The target is a SAUR family protein from ginger, Zingiber officinale, or possibly one domain of it. The site of interest spans an N-terminal stretch of loop and strand, neighbouring helices and loops, and the C-terminal tail.

Target sequence: MKVVRGHVPVLVGKEDGALEKFDVHVRAFKDPCMVTLLELAAQEFGLGHRGVLRIPCDVDHFRRMLEAIYSKS

The binder is an antibody Fv that starts as: VH: EVKLEESGGGLVQPGGSMKLSCAASGFNFQHHAMDWVRQSPEKGLEWVAEIQLRYVGYAIHYAESVKGRFTVSRDDSKSSVYLQMNSLRAEDTGIYYCSGLAFDYWGQGTLVTVSA VL: QVVLTQSPGIMSASPGEKVTITCSASSSVDNIYWFQQKPGTSPKLWIYSTSNLASGVPARFRGSGSGTSYSLTISRMEAEDAATYYCQQEDDYSATFGGGTKLEIK

Folding the sequences together gives this model.
Amino acid sequence: MKVVRGHVPVLVGKEDGALEKFDVHVRAFKDPCMVTLLELAAQEFGLGHRGVLRIPCDVDHFRRMLEAIYSKS
Amino acid sequence: EVKLEESGGGLVQPGGSMKLSCAASGFNFQHHAMDWVRQSPEKGLEWVAEIQLRYVGYAIHYAESVKGRFTVSRDDSKSSVYLQMNSLRAEDTGIYYCSGLAFDYWGQGTLVTVSA
Amino acid sequence: QVVLTQSPGIMSASPGEKVTITCSASSSVDNIYWFQQKPGTSPKLWIYSTSNLASGVPARFRGSGSGTSYSLTISRMEAEDAATYYCQQEDDYSATFGGGTKLEIK
């Protein structure tokens, strides 16, 4: 697995679904919706599970949100 | 307005130590990974160190050329990042920039000169 | 660690000329970033993720490439484009920069 500099590893998925790993570029943290999601996830699951933050969100929804954020940059 | 301001540079002898500081404003500092990058005429732009944001435990990475000699740290309550430089060498001479969000934001730089 | 080699090191272009600056990687990378720097100032993010222009960058700039071969192109040179351009990769923890290309106006 490639090391992805400038990114934050997250695990995304609903409790009853498969988890998918994303490497989120730090520039996505300019977006208030991303920040809010990460703060809520951190409150629910703490500051990273084994050094990887868990986000309880639908995988396809999260992917589309990332794509929208990256295109606005 | 995002602002990054480096300080602490100057003249130092080989083998000496120096600590650089970077004060940030105009953004939510705790949500940004921070980097140190240096620049010299001989080597151009050279990444030095990264310190990640709180959500991933402030993970730290160093360029191989500075491992064991330099220490990066941050204080989110002061919106500041630091670079402690020890065992300095002539090749460490350059302008040191503080940078945020994987180089989206840059300070003005502070000059470090390592010379006998 | 990935080594980036920029070519040419220095070049001149007249207003209106097409300019192409290349960045070669020693091994395959997913993306290249480009920075513009003018004398006495800090670098500015210019092109991110290979082909996306940063905010405020004129549309005459284009980034392209894949694998080990990447380029920055200016369709029509303007005097304000004279600067040094650096490519950068982030496929490993070492954020390797290219050696720079100094672009001068004639």

All structures and binding changes here come from a computer model's judgement of predicted interfaces, not from measurement. Numbering runs sequentially along each chain. Binder residues carry VH or VL, and unprefixed residues are the target's. Each step alters the incumbent, the best design so far.

Step 1 makes VH E50W, VH Y55H, VL Y33Q and VL Y93W in the starting design, whose placement is too uncertain to assign contacts. Does this variant enhance binding?

Prediction: No, it reduces binding. Its placement is also uncertain, so no contact explains the decline.

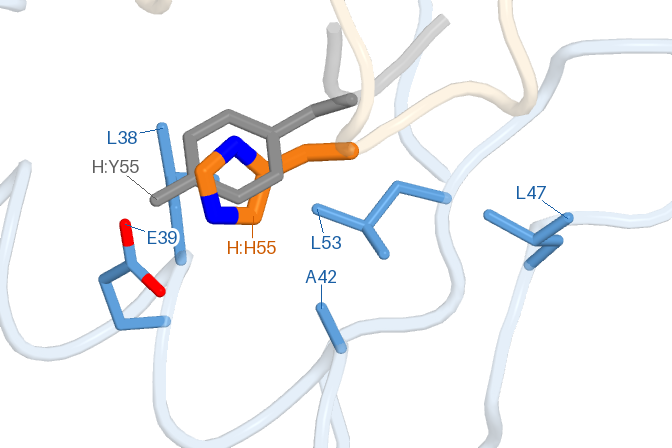
VH Y55H near target L38, A42 and L47, with the old side chain gray, the new one orange and target residues blue. These views use one predicted model apiece and draw its polar contacts as dashes; some don't hold up in repeat predictions, and the text doesn't count them.

Step 2 makes VH Q52N in CDR-H2, again with no reliable contacts to start from. How is the thermodynamic favourability of binding affected?

Prediction: It goes up greatly, and this variant becomes the incumbent. A defined pose emerges, with VH N52 hydrogen bonding to the backbone of H7. The shorter side chain probably sets its amide at a better distance from that strand.

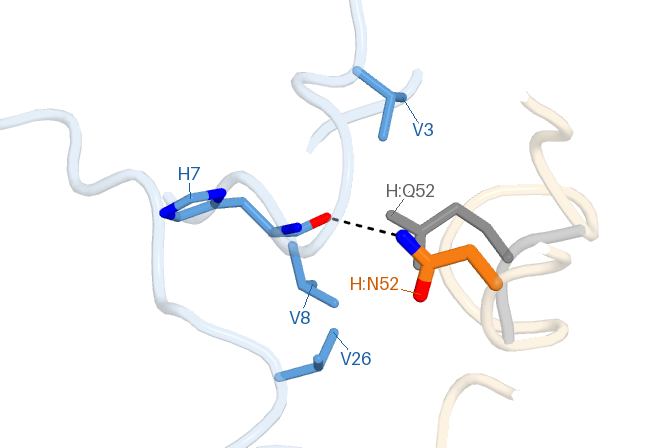
VH Q52N with target V3, H7, V8 and V26.

Step 3 makes VH A33P in CDR-H1, where alanine rests against V26. Does the variant bind less or more avidly than the incumbent?

Prediction: Far less avidly. Proline still meets V26, and VL A95 gains R5, but VH H31 loses V35, VH H32 loses K30 and VH V56 loses V8. In this setting, the rigid ring may unsettle its neighbours.

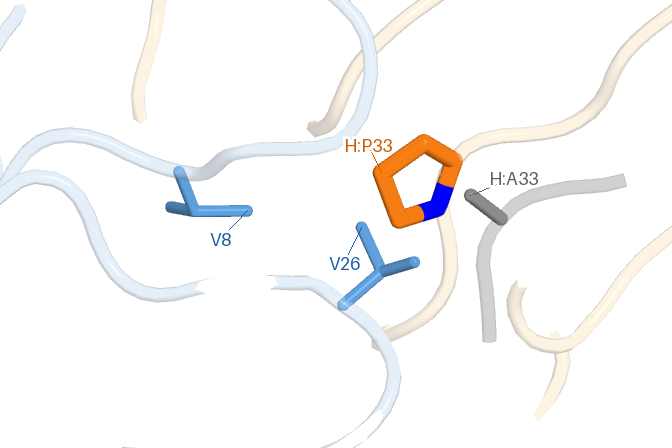
VH A33P with target V8 and V26.

Step 4 makes VH H31F, VH L53N and VL Y48M. The histidine contacts V35 and hydrogen bonds to E39, and the leucine lies against V8 and F29. The tyrosine touches S73 and bonds to the K72 and S73 backbone. Suppose these replacements are introduced: what happens to binding?

Prediction: It probably weakens severely, leaving no dependable pose. A polar asparagine facing hydrophobic V8 and F29 is a plausible cause, though it is not tested alone.

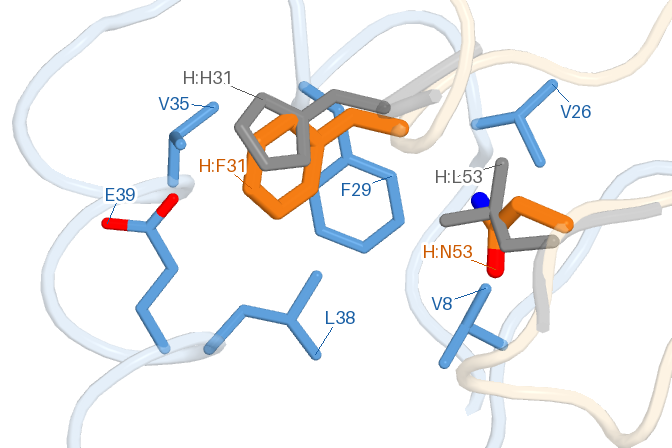
VH H31F and VH L53N, with the designs superimposed, near target V8, F29, V35 and E39.

Step 5 makes VH D104E in CDR-H3, where aspartate forms a salt bridge with K30. Would swapping the incumbent for this variant improve our hit?

Prediction: No, a major setback, and the binder's position becomes uncertain. The charge is unchanged, which suggests that side-chain length matters here.

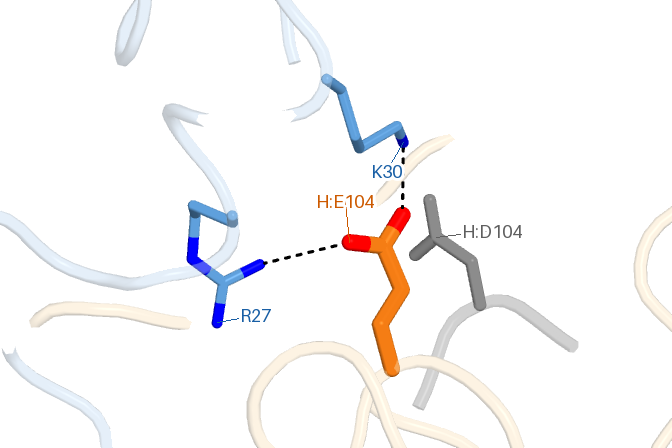
VH D104E with target R27 and K30.

Step 6 makes VH E50L, VH Y55W, VL Y33T and VL D91L. VH E50 pairs with R5 and bonds to the G6 backbone, while VH Y55 covers L38, A42 and L47. VL Y33 grazes R27, and VL D91 grazes R5. Does this variant enhance binding?

Prediction: No, it reduces binding sharply, and no clear pose remains. Removing acidic groups around positively charged R5 may contribute.

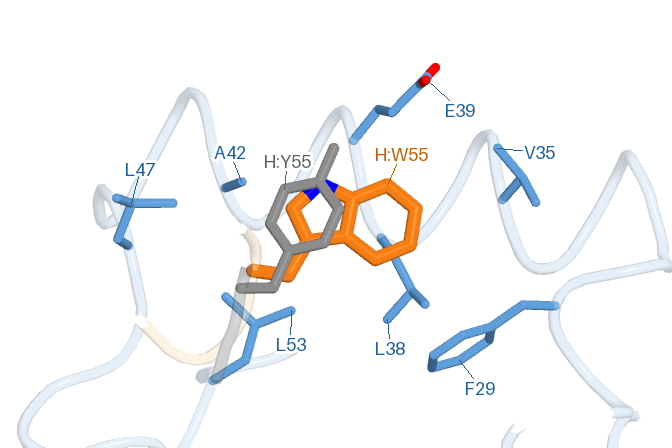
VH Y55W with target L38, A42, L47 and L53.

Step 7 makes VH E50R, VL D92Y and VL S94G. The glutamate holds R5 and G6, and the serine brushes R5. The aspartate touches V4 and makes a backbone-to-backbone hydrogen bond with R5. How is the favourability of binding affected?

Prediction: It goes down steeply, and the model cannot settle on a placement. An arginine facing R5 could turn attraction into repulsion, although the other replacements may share the blame.

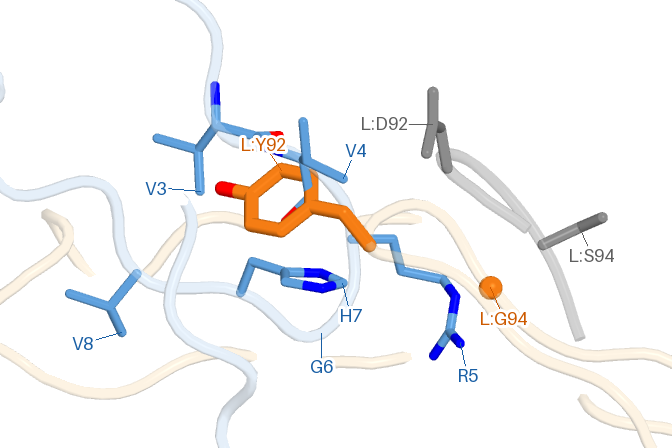
VL D92Y and VL S94G, with the designs superimposed, near target V4, R5 and G6.

Step 8 makes VH H32I, VL E90D and VL Y93D. The histidine lies against K30, the glutamate bridges to R5 and bonds to H25, and the tyrosine skims K2 and R5. Is binding less or more avid?

Prediction: Less avid. VL D93 gains a salt bridge with K2 and a bond to the R5 backbone, but VH I32 only grazes F29. VL D90 keeps H25 yet loses R5, perhaps for lack of reach, and VL D92 lets go of V4 and R5. The losses apparently outweigh the gains.

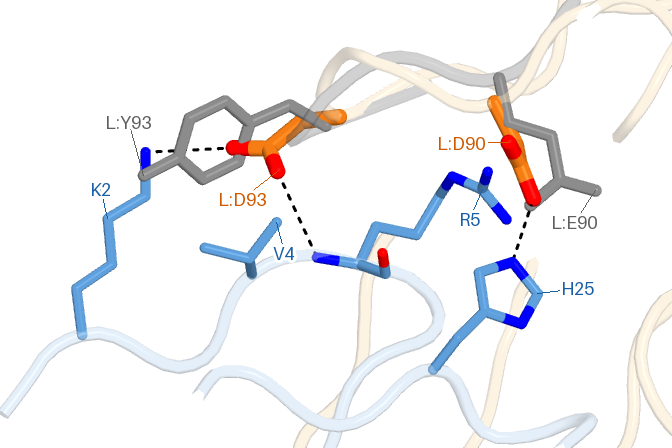
VL E90D and VL Y93D with target K2, V4, R5 and H25.

Step 9 makes VL N52Y, VL Y93F and VL A95E. The asparagine has no consistent partner, the tyrosine skims K2 and R5, and the alanine just reaches R5. What would happen to binding?

Prediction: It would probably weaken greatly, with no trustworthy pose left. Such faint original contacts do not explain the result.

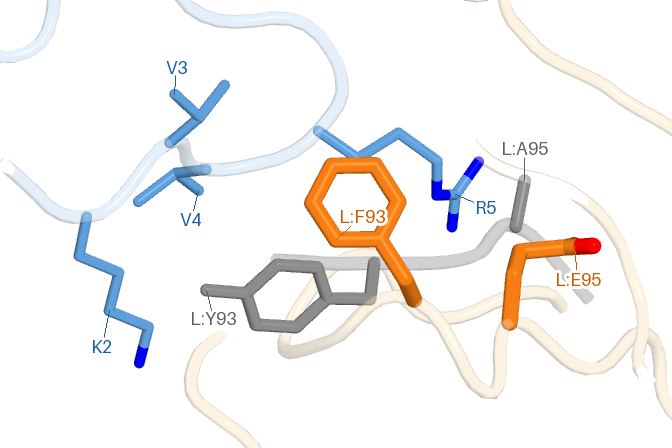
VL Y93F and VL A95E with target K2, V4 and R5.

Step 10 makes VL Y48M, VL N52R and VL D92N. The framework tyrosine holds K72 and S73, the CDR-L2 asparagine is unengaged, and the CDR-L3 aspartate meets V4 and R5. Would this swap improve our hit?

Prediction: Yes, an improvement, and all three replacements enter the incumbent. VL M48 touches S73 without the former hydrogen bonds, while VL R52 contacts S71 and bonds to the S71 and S73 backbone. VL N92 preserves the aspartate's contacts, and VH Y55 loses L38. A rearranged hold on the tail may help, but no replacement can take sole credit.

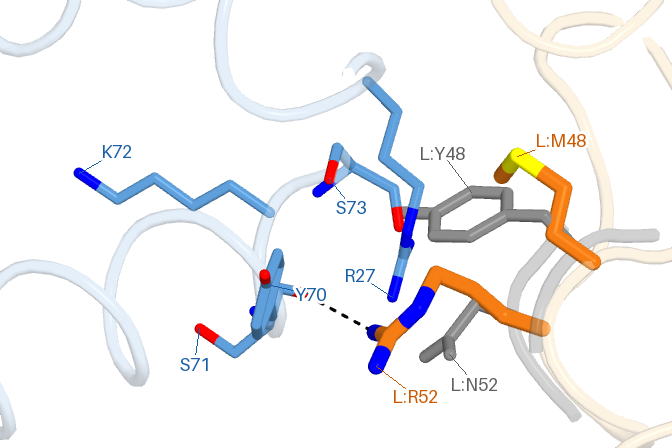
VL Y48M and VL N52R with target S71, K72 and S73.

Step 11 makes VH L53Q, VH Y105R, VL Y33P and VL R52N. VH L53 sits against V8 and F29, and VH Y105 has no regular partner. VL Y33 grazes R27, and VL R52 holds S71 and S73. Does this variant enhance binding?

Prediction: No, it reduces binding greatly, and the pose shifts. VH Q53 only skims V8, V26 and F29, and the other new residues make no lasting contact. VH R54 gains a salt bridge with E39, but VH A33 loses V26 and VH W47 loses R5. As in step 4, a polar residue at VH 53 may suit this greasy patch poorly.

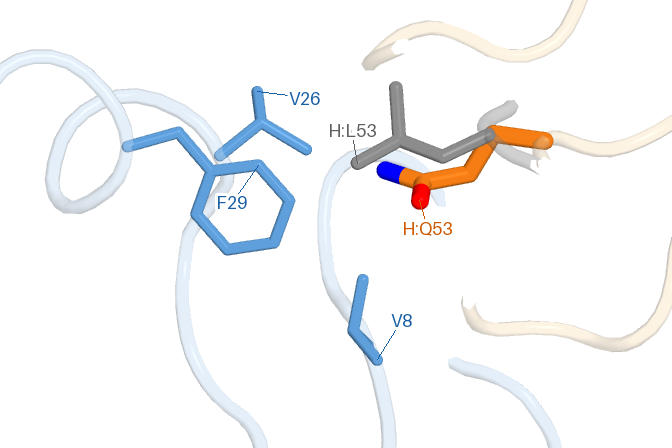
VH L53Q with target V8, V26 and F29.

Step 12 makes VH D35G, VH E50P, VL Y33R and VL A95G. The aspartate bridges to R5, and the glutamate contacts R5 and the G6 backbone. The tyrosine and alanine lightly touch R27 and R5, respectively. How is the favourability of binding affected?

Prediction: It goes down a long way, and the pose is unresolved. Stripping acidic partners from R5 is again a likely contributor.

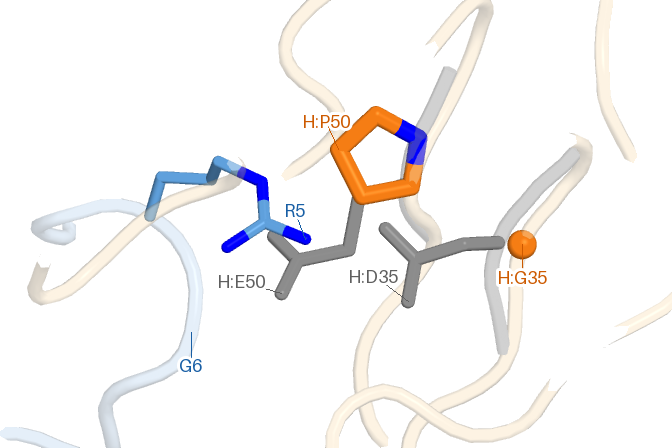
VH E50P and VH D35G, with the designs superimposed, near target R5 and G6.

Step 13 makes VL R52N alone, replacing the arginine that holds S71 and S73. Is binding less or more avid?

Prediction: About equally avid, so the incumbent stays. Asparagine still bonds to the S71 backbone, and VL S49 picks up that of S73. VH Y55 regains L38 and VH V56 reaches V3, while VH F103 loses R5. The arginine thus seems unnecessary for the gain in step 10.

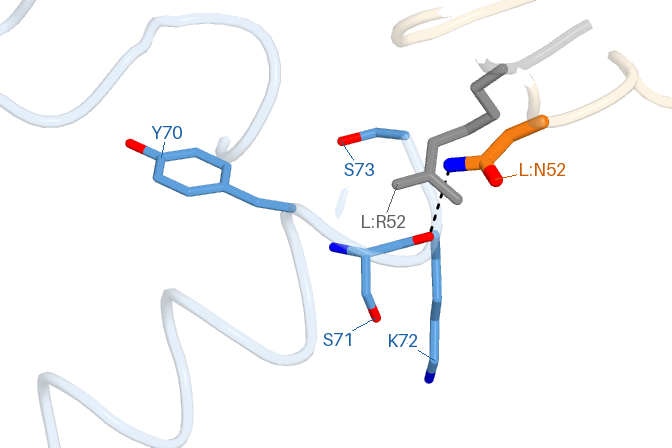
VL R52N with target S71, K72 and S73.

Step 14 makes VH A59G, VH D104E and VL N92D. The alanine touches V3, the aspartate pairs with K30, and the asparagine meets V4 and R5. What would happen to binding?

Prediction: It would probably weaken drastically, with no reliable placement. VH D104E is the leading suspect, given its effect alone in step 5.

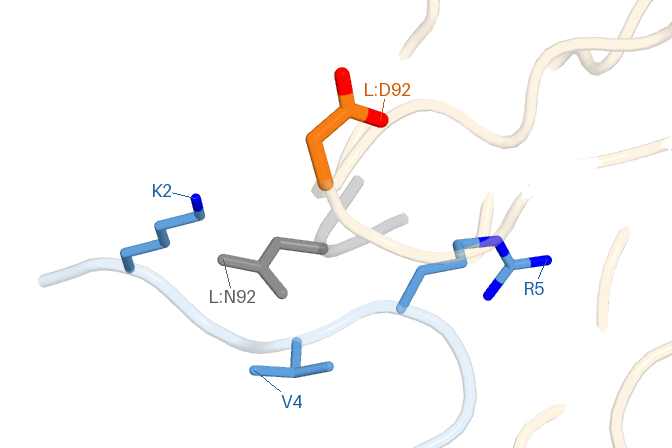
VL N92D with target K2, V4 and R5.

Step 15 makes VH H31F, VH A33P, VL R52N and VL Y93D. The histidine contacts V35 and E39, the alanine V26, the arginine S71 and S73, and the tyrosine K2. Would this swap improve our hit?

Prediction: Yes, an improvement, and all four replacements are kept. VH F31 lies against L38, E39 and A42, while VH N28 takes over the hydrogen bond to E39. VH P33 meets both V8 and V26, and VH A102 gains V26. VL N52 and VL S49 bond to the S73 backbone, and VL D93 just brushes R5. VH L53 loses F29, and VH V56 loses V8. Broader hydrophobic contact from CDR-H1 may explain the gain. Since VH A33P hurts alone in step 3, its effect appears to depend on its surroundings.

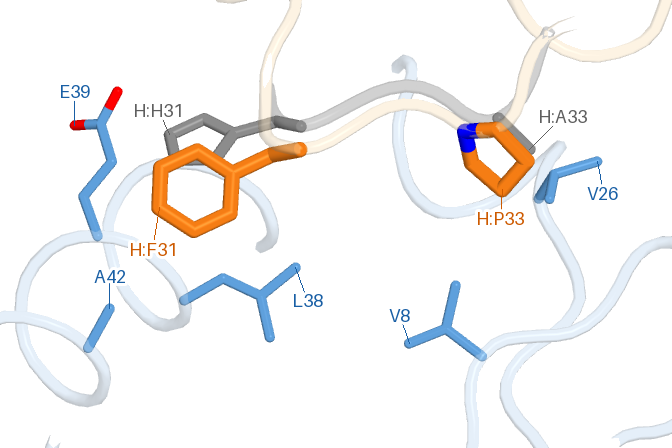
VH H31F and VH A33P, with the designs superimposed, near target V8, V26, L38, E39 and A42.

The step 15 design is the best overall, with a confidently modelled interface and far better predicted binding than the start: VH: EVKLEESGGGLVQPGGSMKLSCAASGFNFQFHPMDWVRQSPEKGLEWVAEINLRYVGYAIHYAESVKGRFTVSRDDSKSSVYLQMNSLRAEDTGIYYCSGLAFDYWGQGTLVTVSA VL: QVVLTQSPGIMSASPGEKVTITCSASSSVDNIYWFQQKPGTSPKLWIMSTSNLASGVPARFRGSGSGTSYSLTISRMEAEDAATYYCQQEDNDSATFGGGTKLEIK

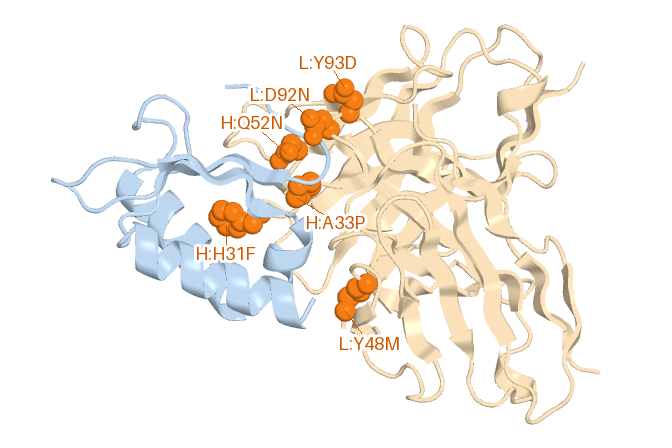
The whole final complex, with the target pale blue, the binder pale orange and side chains that differ from the start as orange spheres.

What does this target want from a binder? The predictions favour an acidic pocket for R5, formed by VH D35, VH E50 and VL E90 and lined by aromatic VH W47 and VH F103. They also favour short polar side chains at two positions tested singly: asparagine at VH 52 for the H7 backbone, and aspartate at VH 104 for K30.

Hydrophobic contact comes from VH P33 and VH L53 at V8, and from VH F31 and VH Y55 around A42, with the proline favoured only in combination. VL N92 holds the R5 backbone, while VL M48, VL S49 and VL N52 engage the tail, where arginine at VL 52 serves about as well.

The predictions argue against glutamine at VH 52 and glutamate at VH 104. Less certainly, because the evidence comes from combined replacements, they discourage removing or shortening the acids around R5 and making VH 53 polar.